# Fitting a minibinder to a carboxyltransferase domain, swap by swap

The surface this binder covers has two parts: the face of a β-sheet, and a neighbouring stretch of loops carrying aromatic, proline and charged side chains. It belongs to a carboxyltransferase domain-containing protein, and the binder is a three-helix minibinder of 68 residues. All structures and outcomes here come from computation, not from experiment.

Target sequence: MTIYGKPKVRFVGGDAIHVDFCDEISLDCNRRVHAVYYAILNDLREGRVLDIVEAVPAYSSLTIFYDPRKVRHDSLTSYVSKVFEYVITQPLNELVKPRVFKIPVAYGGEFGPDFNDVLKITKLTAEEFIRIHTSKEYTCYMLGFTPGFLYLGDVDDRIAVPRLETPRTKIPAGSVGIAGKQTGLYGVESPGGWRLVGRTPIKTFDYRRTPPIPIKPGDLIRFYAIDCDEYLKLKDKFVDEVQ

Starting binder: SKEEIVEKEFNDFIKMMKADFFKKYTPLKLLKAFFQYFFTNAEMEGIDPDEETLNDLLKRLREEIKKR

A model of the two together, with the target as the first chain:
Amino acid sequence: MTIYGKPKVRFVGGDAIHVDFCDEISLDCNRRVHAVYYAILNDLREGRVLDIVEAVPAYSSLTIFYDPRKVRHDSLTSYVSKVFEYVITQPLNELVKPRVFKIPVAYGGEFGPDFNDVLKITKLTAEEFIRIHTSKEYTCYMLGFTPGFLYLGDVDDRIAVPRLETPRTKIPAGSVGIAGKQTGLYGVESPGGWRLVGRTPIKTFDYRRTPPIPIKPGDLIRFYAIDCDEYLKLKDKFVDEVQ
Amino acid sequence: SKEEIVEKEFNDFIKMMKADFFKKYTPLKLLKAFFQYFFTNAEMEGIDPDEETLNDLLKRLREEIKKR
Repeated sequence: MTIYGKPKVRFVGGDAIHVDFCDEISLDCNRRVHAVYYAILNDLREGRVLDIVEAVPAYSSLTIFYDPRKVRHDSLTSYVSKVFEYVITQPLNELVKPRVFKIPVAYGGEFGPDFNDVLKITKLTAEEFIRIHTSKEYTCYMLGFTPGFLYLGDVDDRIAVPRLETPRTKIPAGSVGIAGKQTGLYGVESPGGWRLVGRTPIKTFDYRRTPPIPIKPGDLIRFYAIDCDEYLKLKDKFVDEVQ
Repeated sequence: SKEEIVEKEFNDFIKMMKADFFKKYTPLKLLKAFFQYFFTNAEMEGIDPDEETLNDLLKRLREEIKKR
């Protein structure tokens, strides 16, 4: 795994730059992505800088949309490089205390339509898969573009499987998936391509609450297995209320 | 090939973009959704598309958004 000493920057479409931090997915790389992301957001909030339209993090990169009538891409690249240099010279602040969220999951059957295929690919029994998946606290890398989607990882290599060949157009809210070395949770009914191994009865997103998504990047998720009866008892409870 | 994977990711997103879920997304929200979708998938696959490829994808994406 290589964290670049200087980010790789590419100019895209006349109004975006793509800033690549690393050649692999890692927690250290993603921490750098988010540190730069939050520094940019803070500069925007405080009115210090450049007319940036939006910034979009991924696992190991950041895409920044800007108004080319107000900002030249080379000025933006210089700005981003300075933010990066500032971030890496600061003590990485570990004072963000992660919350640990325990998330119930009903595995297999109607709750995990891909579970049997995942067991076939991994050559594990259901009991072995569930033990491995529930034995680790996963870091939330980031929130997804659909409300309440959680990008979690990394899973043990023994349960890693590729995404579906063709994404589904409707995945039930609460579905828990695997894609490569990552796991994740769908907050609402939405499209998606991850292999579905289970489903949580609890909600990670509710627009009527403050905050509507209590889980944040850097928080930890521990899954635990439940049966159908327990699933029904917990159905539609909000994640913050069952901890 | 890497080019085939990139093209598939684009086509899969365009197909998903037509779902009812995305009907109320603004053009900017669709751009954000695509770039997060695309780069998270590319990073999971170990693919690093060049600038020319990204420019082509963005141009084609904007045209697809206009057709909605």

Each trial applies one or more swaps to the reference, the best binder so far.

## Trial 1: D50W

The binder's loop residue Asp50 only grazes target Arg10. What does a tryptophan do here?

Result: The modelled interaction is about as strong as before, so the reference stays. Trp50 finds no lasting contact with the target, which probably leaves its large ring unused.

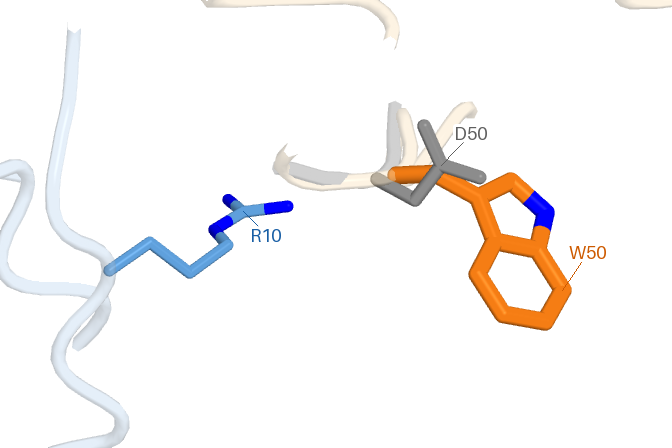
D50W beside target Arg10, with the old side chain in gray, the new one in orange and the target in blue. These views use one predicted model apiece and draw its polar contacts as dashes; some don't hold up in repeat predictions, and the text doesn't count them.

## Trial 2: F39Y

Phe39, on the binder's second helix, rests against target His18. Does adding a hydroxyl matter?

Result: Predicted binding holds level, and the swap is dropped. Tyr39 meets the same histidine, suggesting that the ring makes the contact and the hydroxyl adds little.

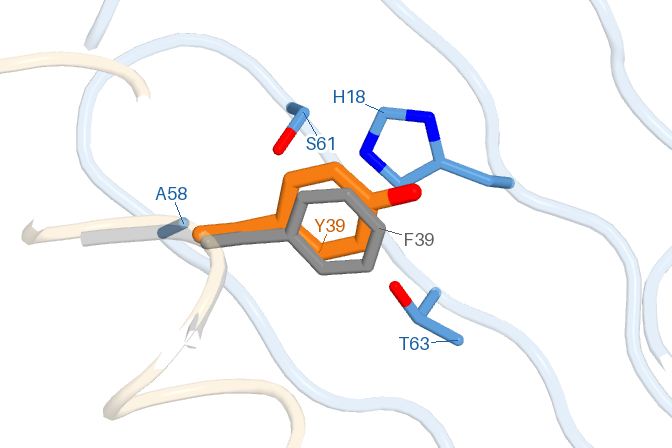
F39Y with target His18, Ala58, Ser61 and Thr63.

## Trial 3: F35D and E43D

On helix 2, Phe35 covers target Val12, Thr63 and Phe65, while Glu43 hydrogen-bonds to target Tyr59, Ser60 and Ser61. What if both become aspartate?

Result: The variant is expected to bind about as well as the reference, and neither swap is kept. Asp35 gives up target Val12 but hydrogen-bonds to Thr63, and Asp43 retains hydrogen bonds only to Ser60. Gains and losses may cancel.

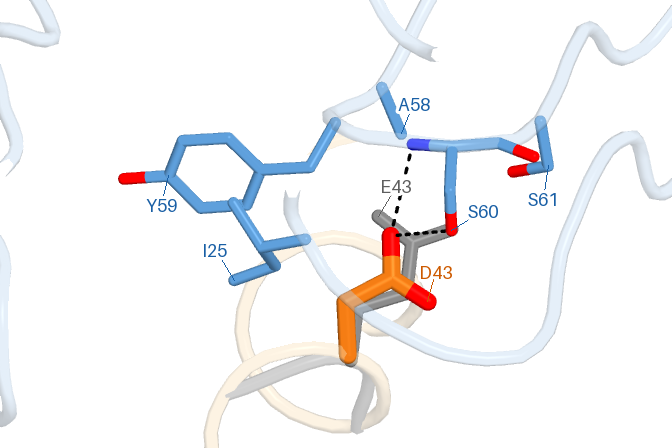
E43D with target Ile25, Tyr59, Ser60 and Ser61.

## Trial 4: F22M

Phe22, in the loop after helix 1, touches target Phe145 and Pro191. How does a flexible methionine compare?

Result: There is no clear change in modelled strength, so Phe22 stays. Met22 still reaches target Phe145 but loses Pro191, a contact that seems dispensable at this position.

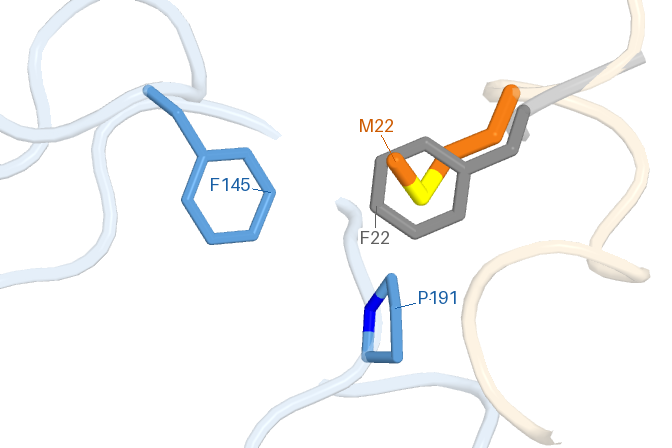
F22M with target Phe145 and Pro191.

## Trial 5: E9D

Glu9, on helix 1, forms a salt bridge with target Arg163. What happens when the acid is one carbon shorter?

Result: The modelled interaction gets stronger, and E9D enters the reference. Asp9 preserves the bridge. Elsewhere, binder Lys32 picks up target Phe145 as binder Phe22 loses it, and binder Met44 reaches target Trp194. A shorter acid may give up less freedom in forming the bridge, or may subtly reseat the binder.

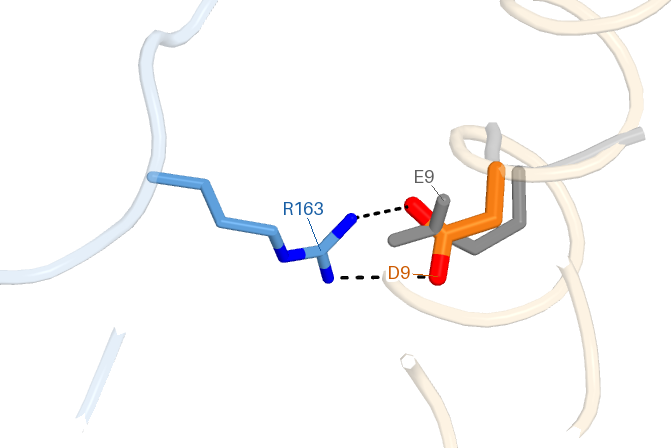
E9D with target Arg163.

## Trial 6: L31W

Leu31, on helix 2, leans on target Phe65. Does a larger, aromatic side chain make a difference?

Result: Expected binding is much the same, and Leu31 remains. Trp31 touches that same phenylalanine and finds no new partner, so the extra bulk appears to be merely tolerated.

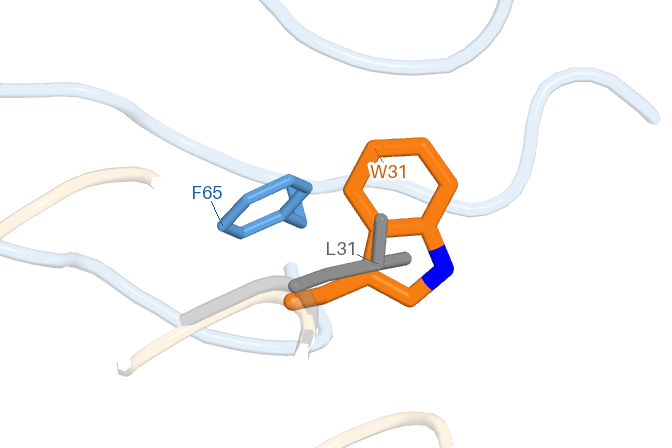
L31W with target Phe65.

## Trial 7: T40L

Thr40, on helix 2, nestles among target Ala58, Tyr59, Met142 and Tyr151. How does leucine fare in this largely hydrophobic setting?

Result: This design is expected to be a weaker binder and is set aside. Leu40 has the same neighbours, while binder Lys32 loses target Phe145. The site may be too tight for leucine, however well its greasy character matches.

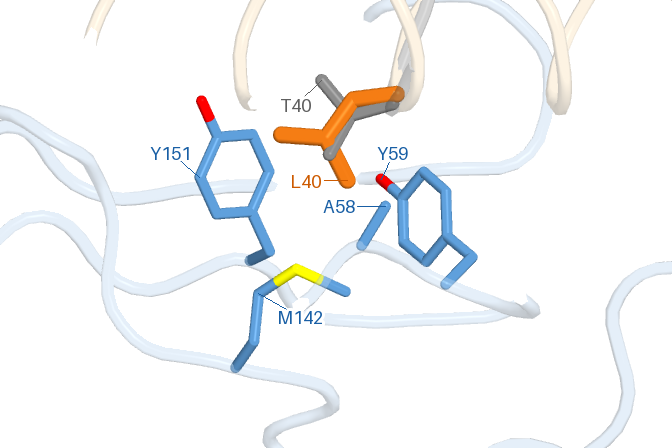
T40L with target Ala58, Tyr59, Met142 and Tyr151.

## Trial 8: D9L and Q36K

Binder Asp9 pairs with target Arg163, and Gln36, on helix 2, hydrogen-bonds to the target backbone at Pro57, Leu143 and Phe145. What follows when they become leucine and lysine?

Result: The modelled interaction gets far weaker, and both swaps are discarded. Leu9 cannot form the salt bridge, and Lys36 loses the bond to target Phe145. Glutamine's amide both donates and accepts hydrogen bonds, whereas lysine's amine only donates and is costly to bury. Either swap, or both, could be responsible.

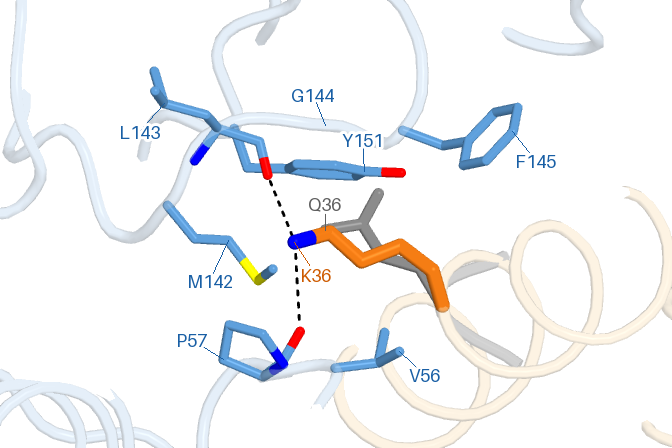
Q36K with target Pro57, Met142, Leu143, Gly144 and Phe145.

## Trial 9: F35W

In the reference, binder Phe35 lies on the target's sheet at Thr63 and Phe65. What does tryptophan change?

Result: The variant is expected to be a stronger binder, so F35W joins E9D in the reference. Trp35 keeps both neighbours, extends to target Val12 and hydrogen-bonds to Thr63. Binder Leu58 also meets target Phe65. The indole probably suits this patch by offering a broad hydrophobic face along with an NH for the threonine's hydroxyl.

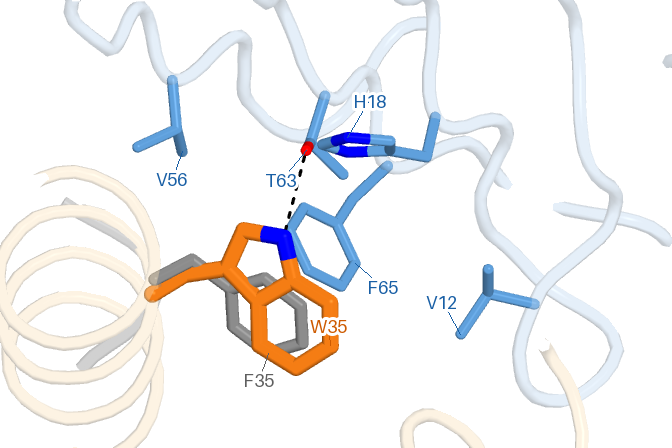
F35W with target Val12, His18, Val56, Thr63 and Phe65.

## Trial 10: W35L and Q36N

Binder Trp35 spans target Val12, Thr63 and Phe65, while Gln36 bonds to the target backbone at Leu143 and Phe145. What if both shrink?

Result: The pair weakens the modelled interaction and is not kept. Leu35 gains target Val56 but loses Val12 and the hydrogen bond to Thr63. Asn36 holds the backbone bonds and adds a bond to target Tyr151. Losing the indole looks the likelier cause, though this trial does not isolate it.

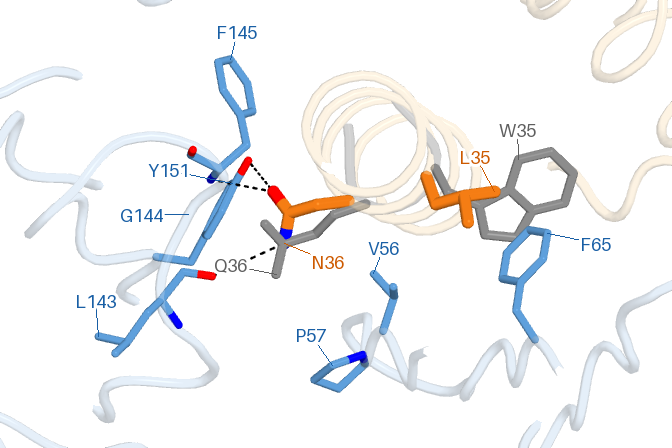
W35L and Q36N with target Val56, Phe65, Leu143, Phe145 and Tyr151.

## Trial 11: F21M

The binder's loop residue Phe21 lies against target Thr146 and the stretch from Val188 to Pro191. How does methionine behave there?

Result: Predicted strength hardly moves, leaving the reference as it is. Met21 loses target Val188 and Glu189, but binder Met16 and Ala19 gain contacts along that same target loop, which may compensate.

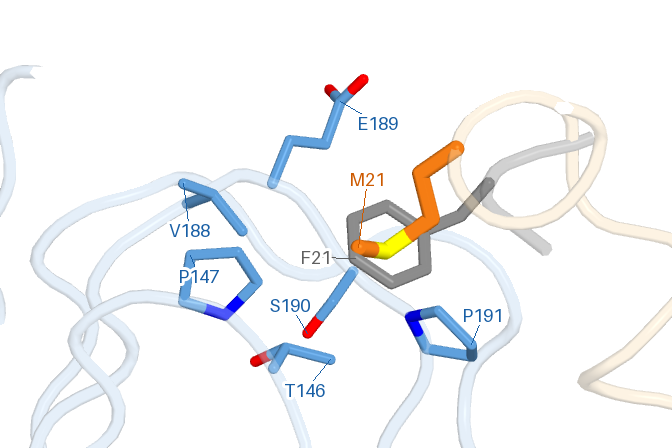
F21M with target Thr146, Val188, Glu189, Ser190 and Pro191.

## Trial 12: L28F and M44Q

At opposite ends of helix 2, Leu28 touches target Val53, and Met44 touches target Tyr59 and Gln182. What do phenylalanine and glutamine bring?

Result: A weaker binder is expected, so neither is adopted. Phe28 adds target Glu54 and Phe65, and Gln44 hydrogen-bonds to target Tyr59, Gln182 and the Ala179 backbone. However, binder Trp35 loses its bond to target Thr63. Phe28 may disturb the fit on the sheet, or the new bonds may not repay the cost of stripping water from Gln44.

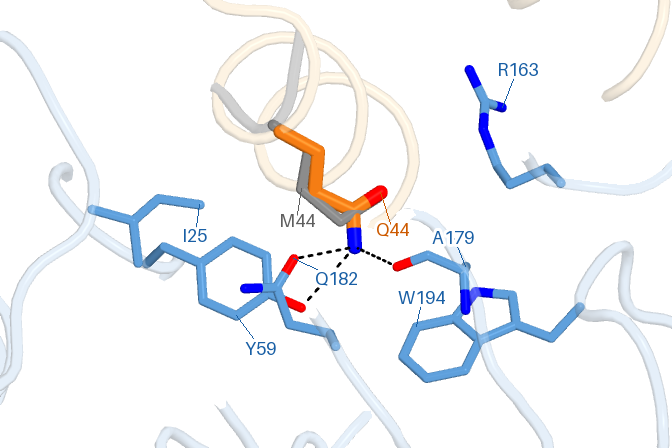
M44Q with target Tyr59, Ala179 and Gln182.

## Trial 13: K15F and N55T

Lys15, on helix 1, has no persistent target contact, and Asn55, on helix 3, hydrogen-bonds to the backbone of target Gly13. What comes of making them phenylalanine and threonine?

Result: The modelled interaction is on a par with the reference, which stands. Phe15 reaches target Pro167 and Thr169, and Thr55 preserves the backbone bond. The contacts do not explain why the added surface brings no gain.

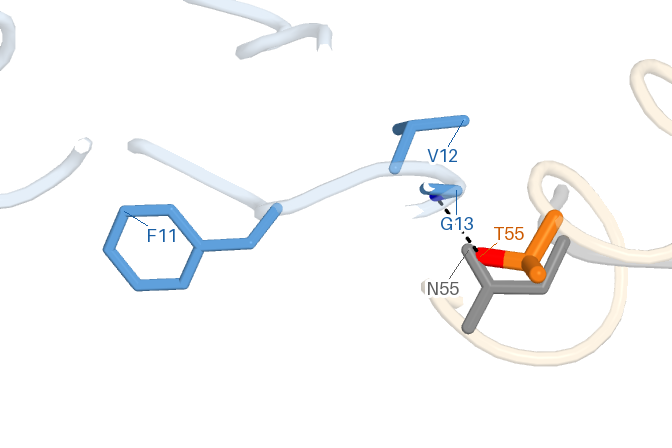
N55T with target Phe11, Val12 and Gly13.

## Trial 14: D9E and K15F

Binder Asp9 bridges to target Arg163, while binder Lys15 lacks a regular partner. What if K15F comes with a return to glutamate at position 9?

Result: Expected binding is essentially unchanged, and the pair is dropped. Glu9 maintains the bridge, and Phe15 again meets target Pro167 and Thr169. Since aspartate is favored in trial 5, a gain from Phe15 could be masking a loss from Glu9.

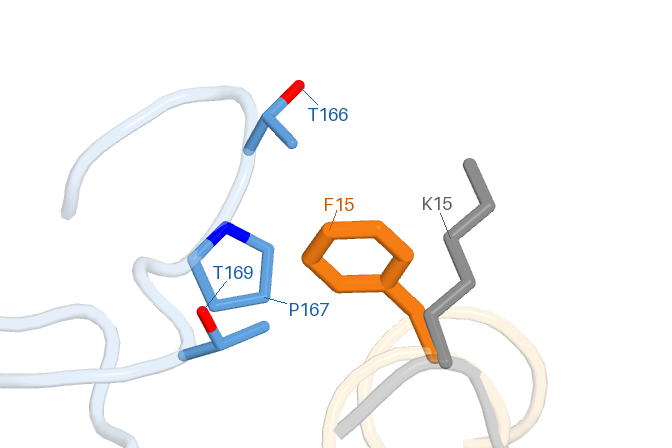
K15F with target Thr166, Pro167 and Thr169.

## Trial 15: E43D

Binder Glu43 hydrogen-bonds to target Tyr59, Ser60 and Ser61, but sits near the like charge of target Asp20. What does shortening it do on its own?

Result: The modelled interaction gets weaker, so Glu43 stays. Asp43 avoids the nearby charge but loses the bond to target Ser61, suggesting that reach matters more than the repulsion. In trial 3, the accompanying F35D or the different reference may hide this cost.

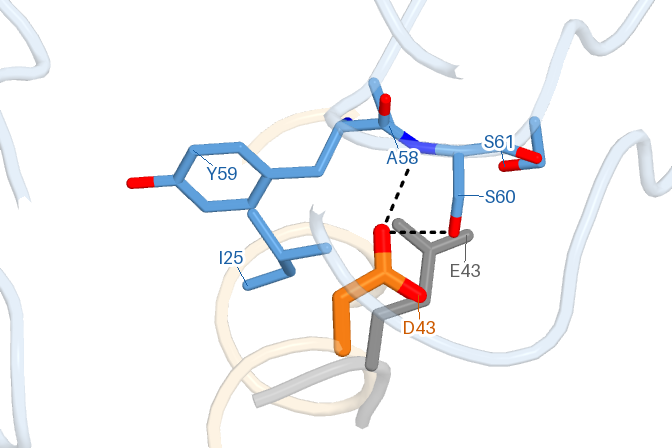
E43D with target Ile25, Ala58, Tyr59, Ser60 and Ser61.

## Trial 16: K15F and T40A

Binder Lys15 still has no settled contact, and Thr40 sits among target Ala58, Tyr59, Met142 and Tyr151. How do phenylalanine and alanine work together?

Result: This combination is expected to be a stronger binder and becomes the reference. Phe15 lies against target Pro167 and Thr169, Ala40 keeps all of threonine's partners except Ala58, and binder Met16 gains target Phe145 and Gly192. A smaller residue 40 may let helix 2 settle, consistent with leucine's result, but neither swap is tested alone.

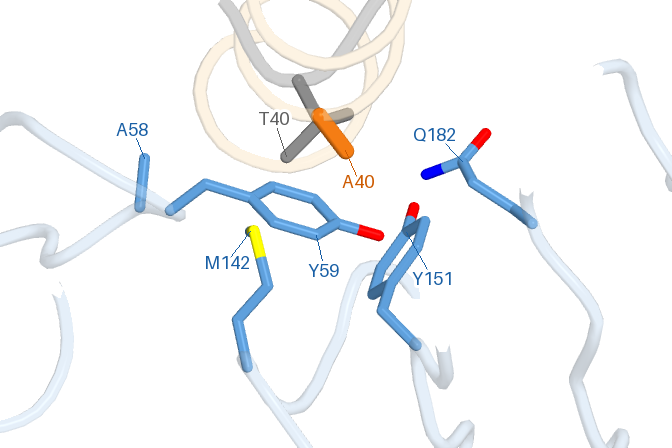
T40A with target Ala58, Tyr59, Met142, Tyr151 and Gln182.

## Trial 17: E45M and D50S

Glu45, at the end of helix 2, only brushes target Arg163, as binder Asp50 does target Arg10. Does replacing both acids matter?

Result: Predicted binding stays about level, and the reference is retained. Met45 makes no stable target contact and Ser50 remains at the fringe of target Arg10, so both positions seem peripheral.

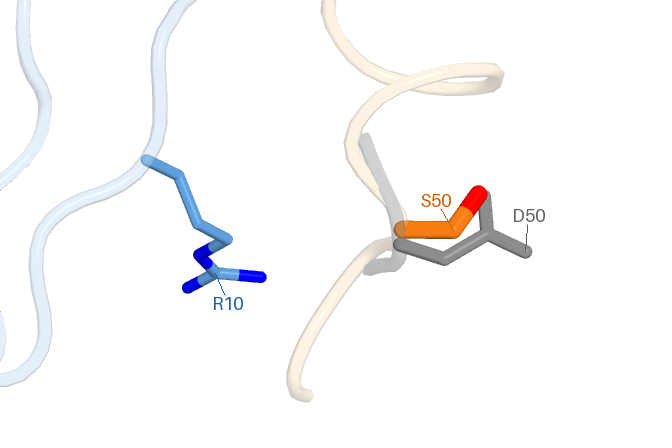
D50S with target Arg10.

## Trial 18: D50T

Binder Asp50 makes only glancing contact with target Arg10. What about threonine in this loop?

Result: The swap weakens the modelled interaction and is rejected. Thr50 is just as marginal a partner for the arginine, and contacts elsewhere shift in both directions without clearly explaining the loss. Since tryptophan and serine are tolerated in earlier trials, lost charge is an unlikely cause; threonine's β-branch may strain the loop.

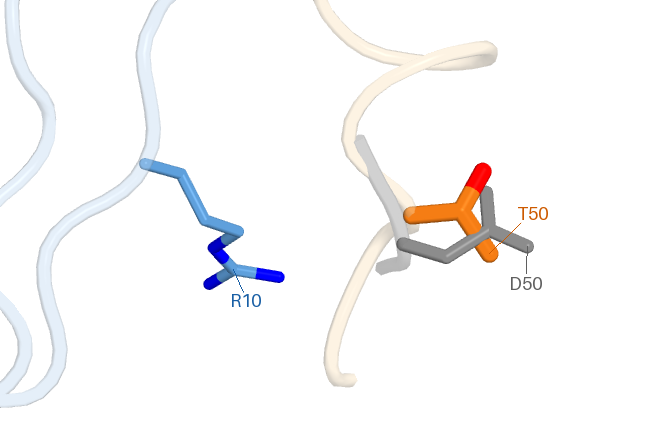
D50T with target Arg10.

## What this target wants from a binder

The best design comes from trial 16 and carries E9D, K15F, F35W and T40A. It is expected to be a far stronger binder than the start, and its interface is predicted with confidence.

Final binder: SKEEIVEKDFNDFIFMMKADFFKKYTPLKLLKAFWQYFFANAEMEGIDPDEETLNDLLKRLREEIKKR

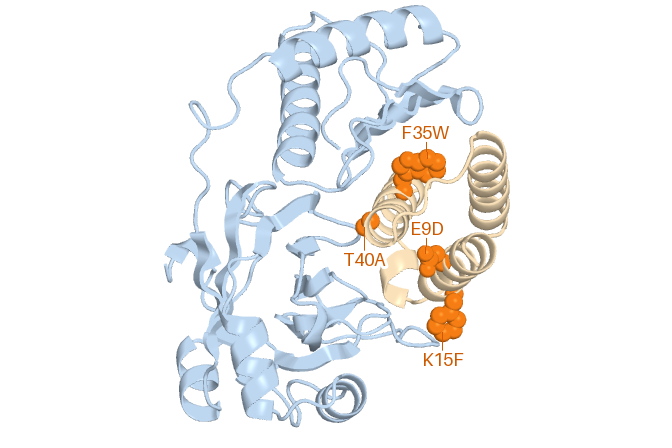
The final complex, with the target in pale blue, the binder in pale orange and the side chains changed by E9D, K15F, F35W and T40A as orange spheres.

Helix 2 carries the core of the interface. There the predictions favor tryptophan at 35, covering the target's sheet and bonding to Thr63; glutamine at 36, facing the target backbone; and a small side chain at 40. Position 43 suits a glutamate, long enough to reach target Ser61.

On helix 1, they favor aspartate at 9, opposite target Arg163, and phenylalanine at 15, against target Pro167, at least alongside binder Ala40. Positions 21, 22, 31 and 39 tolerate the hydrophobic or aromatic alternatives tried.

The predictions argue against leucine at 40, aspartate at 43 on its own and threonine at 50, and against the pairs D9L with Q36K, W35L with Q36N, and L28F with M44Q. Extra contacts alone are a poor guide: the favored side chains match their sites in size and hydrogen bonding.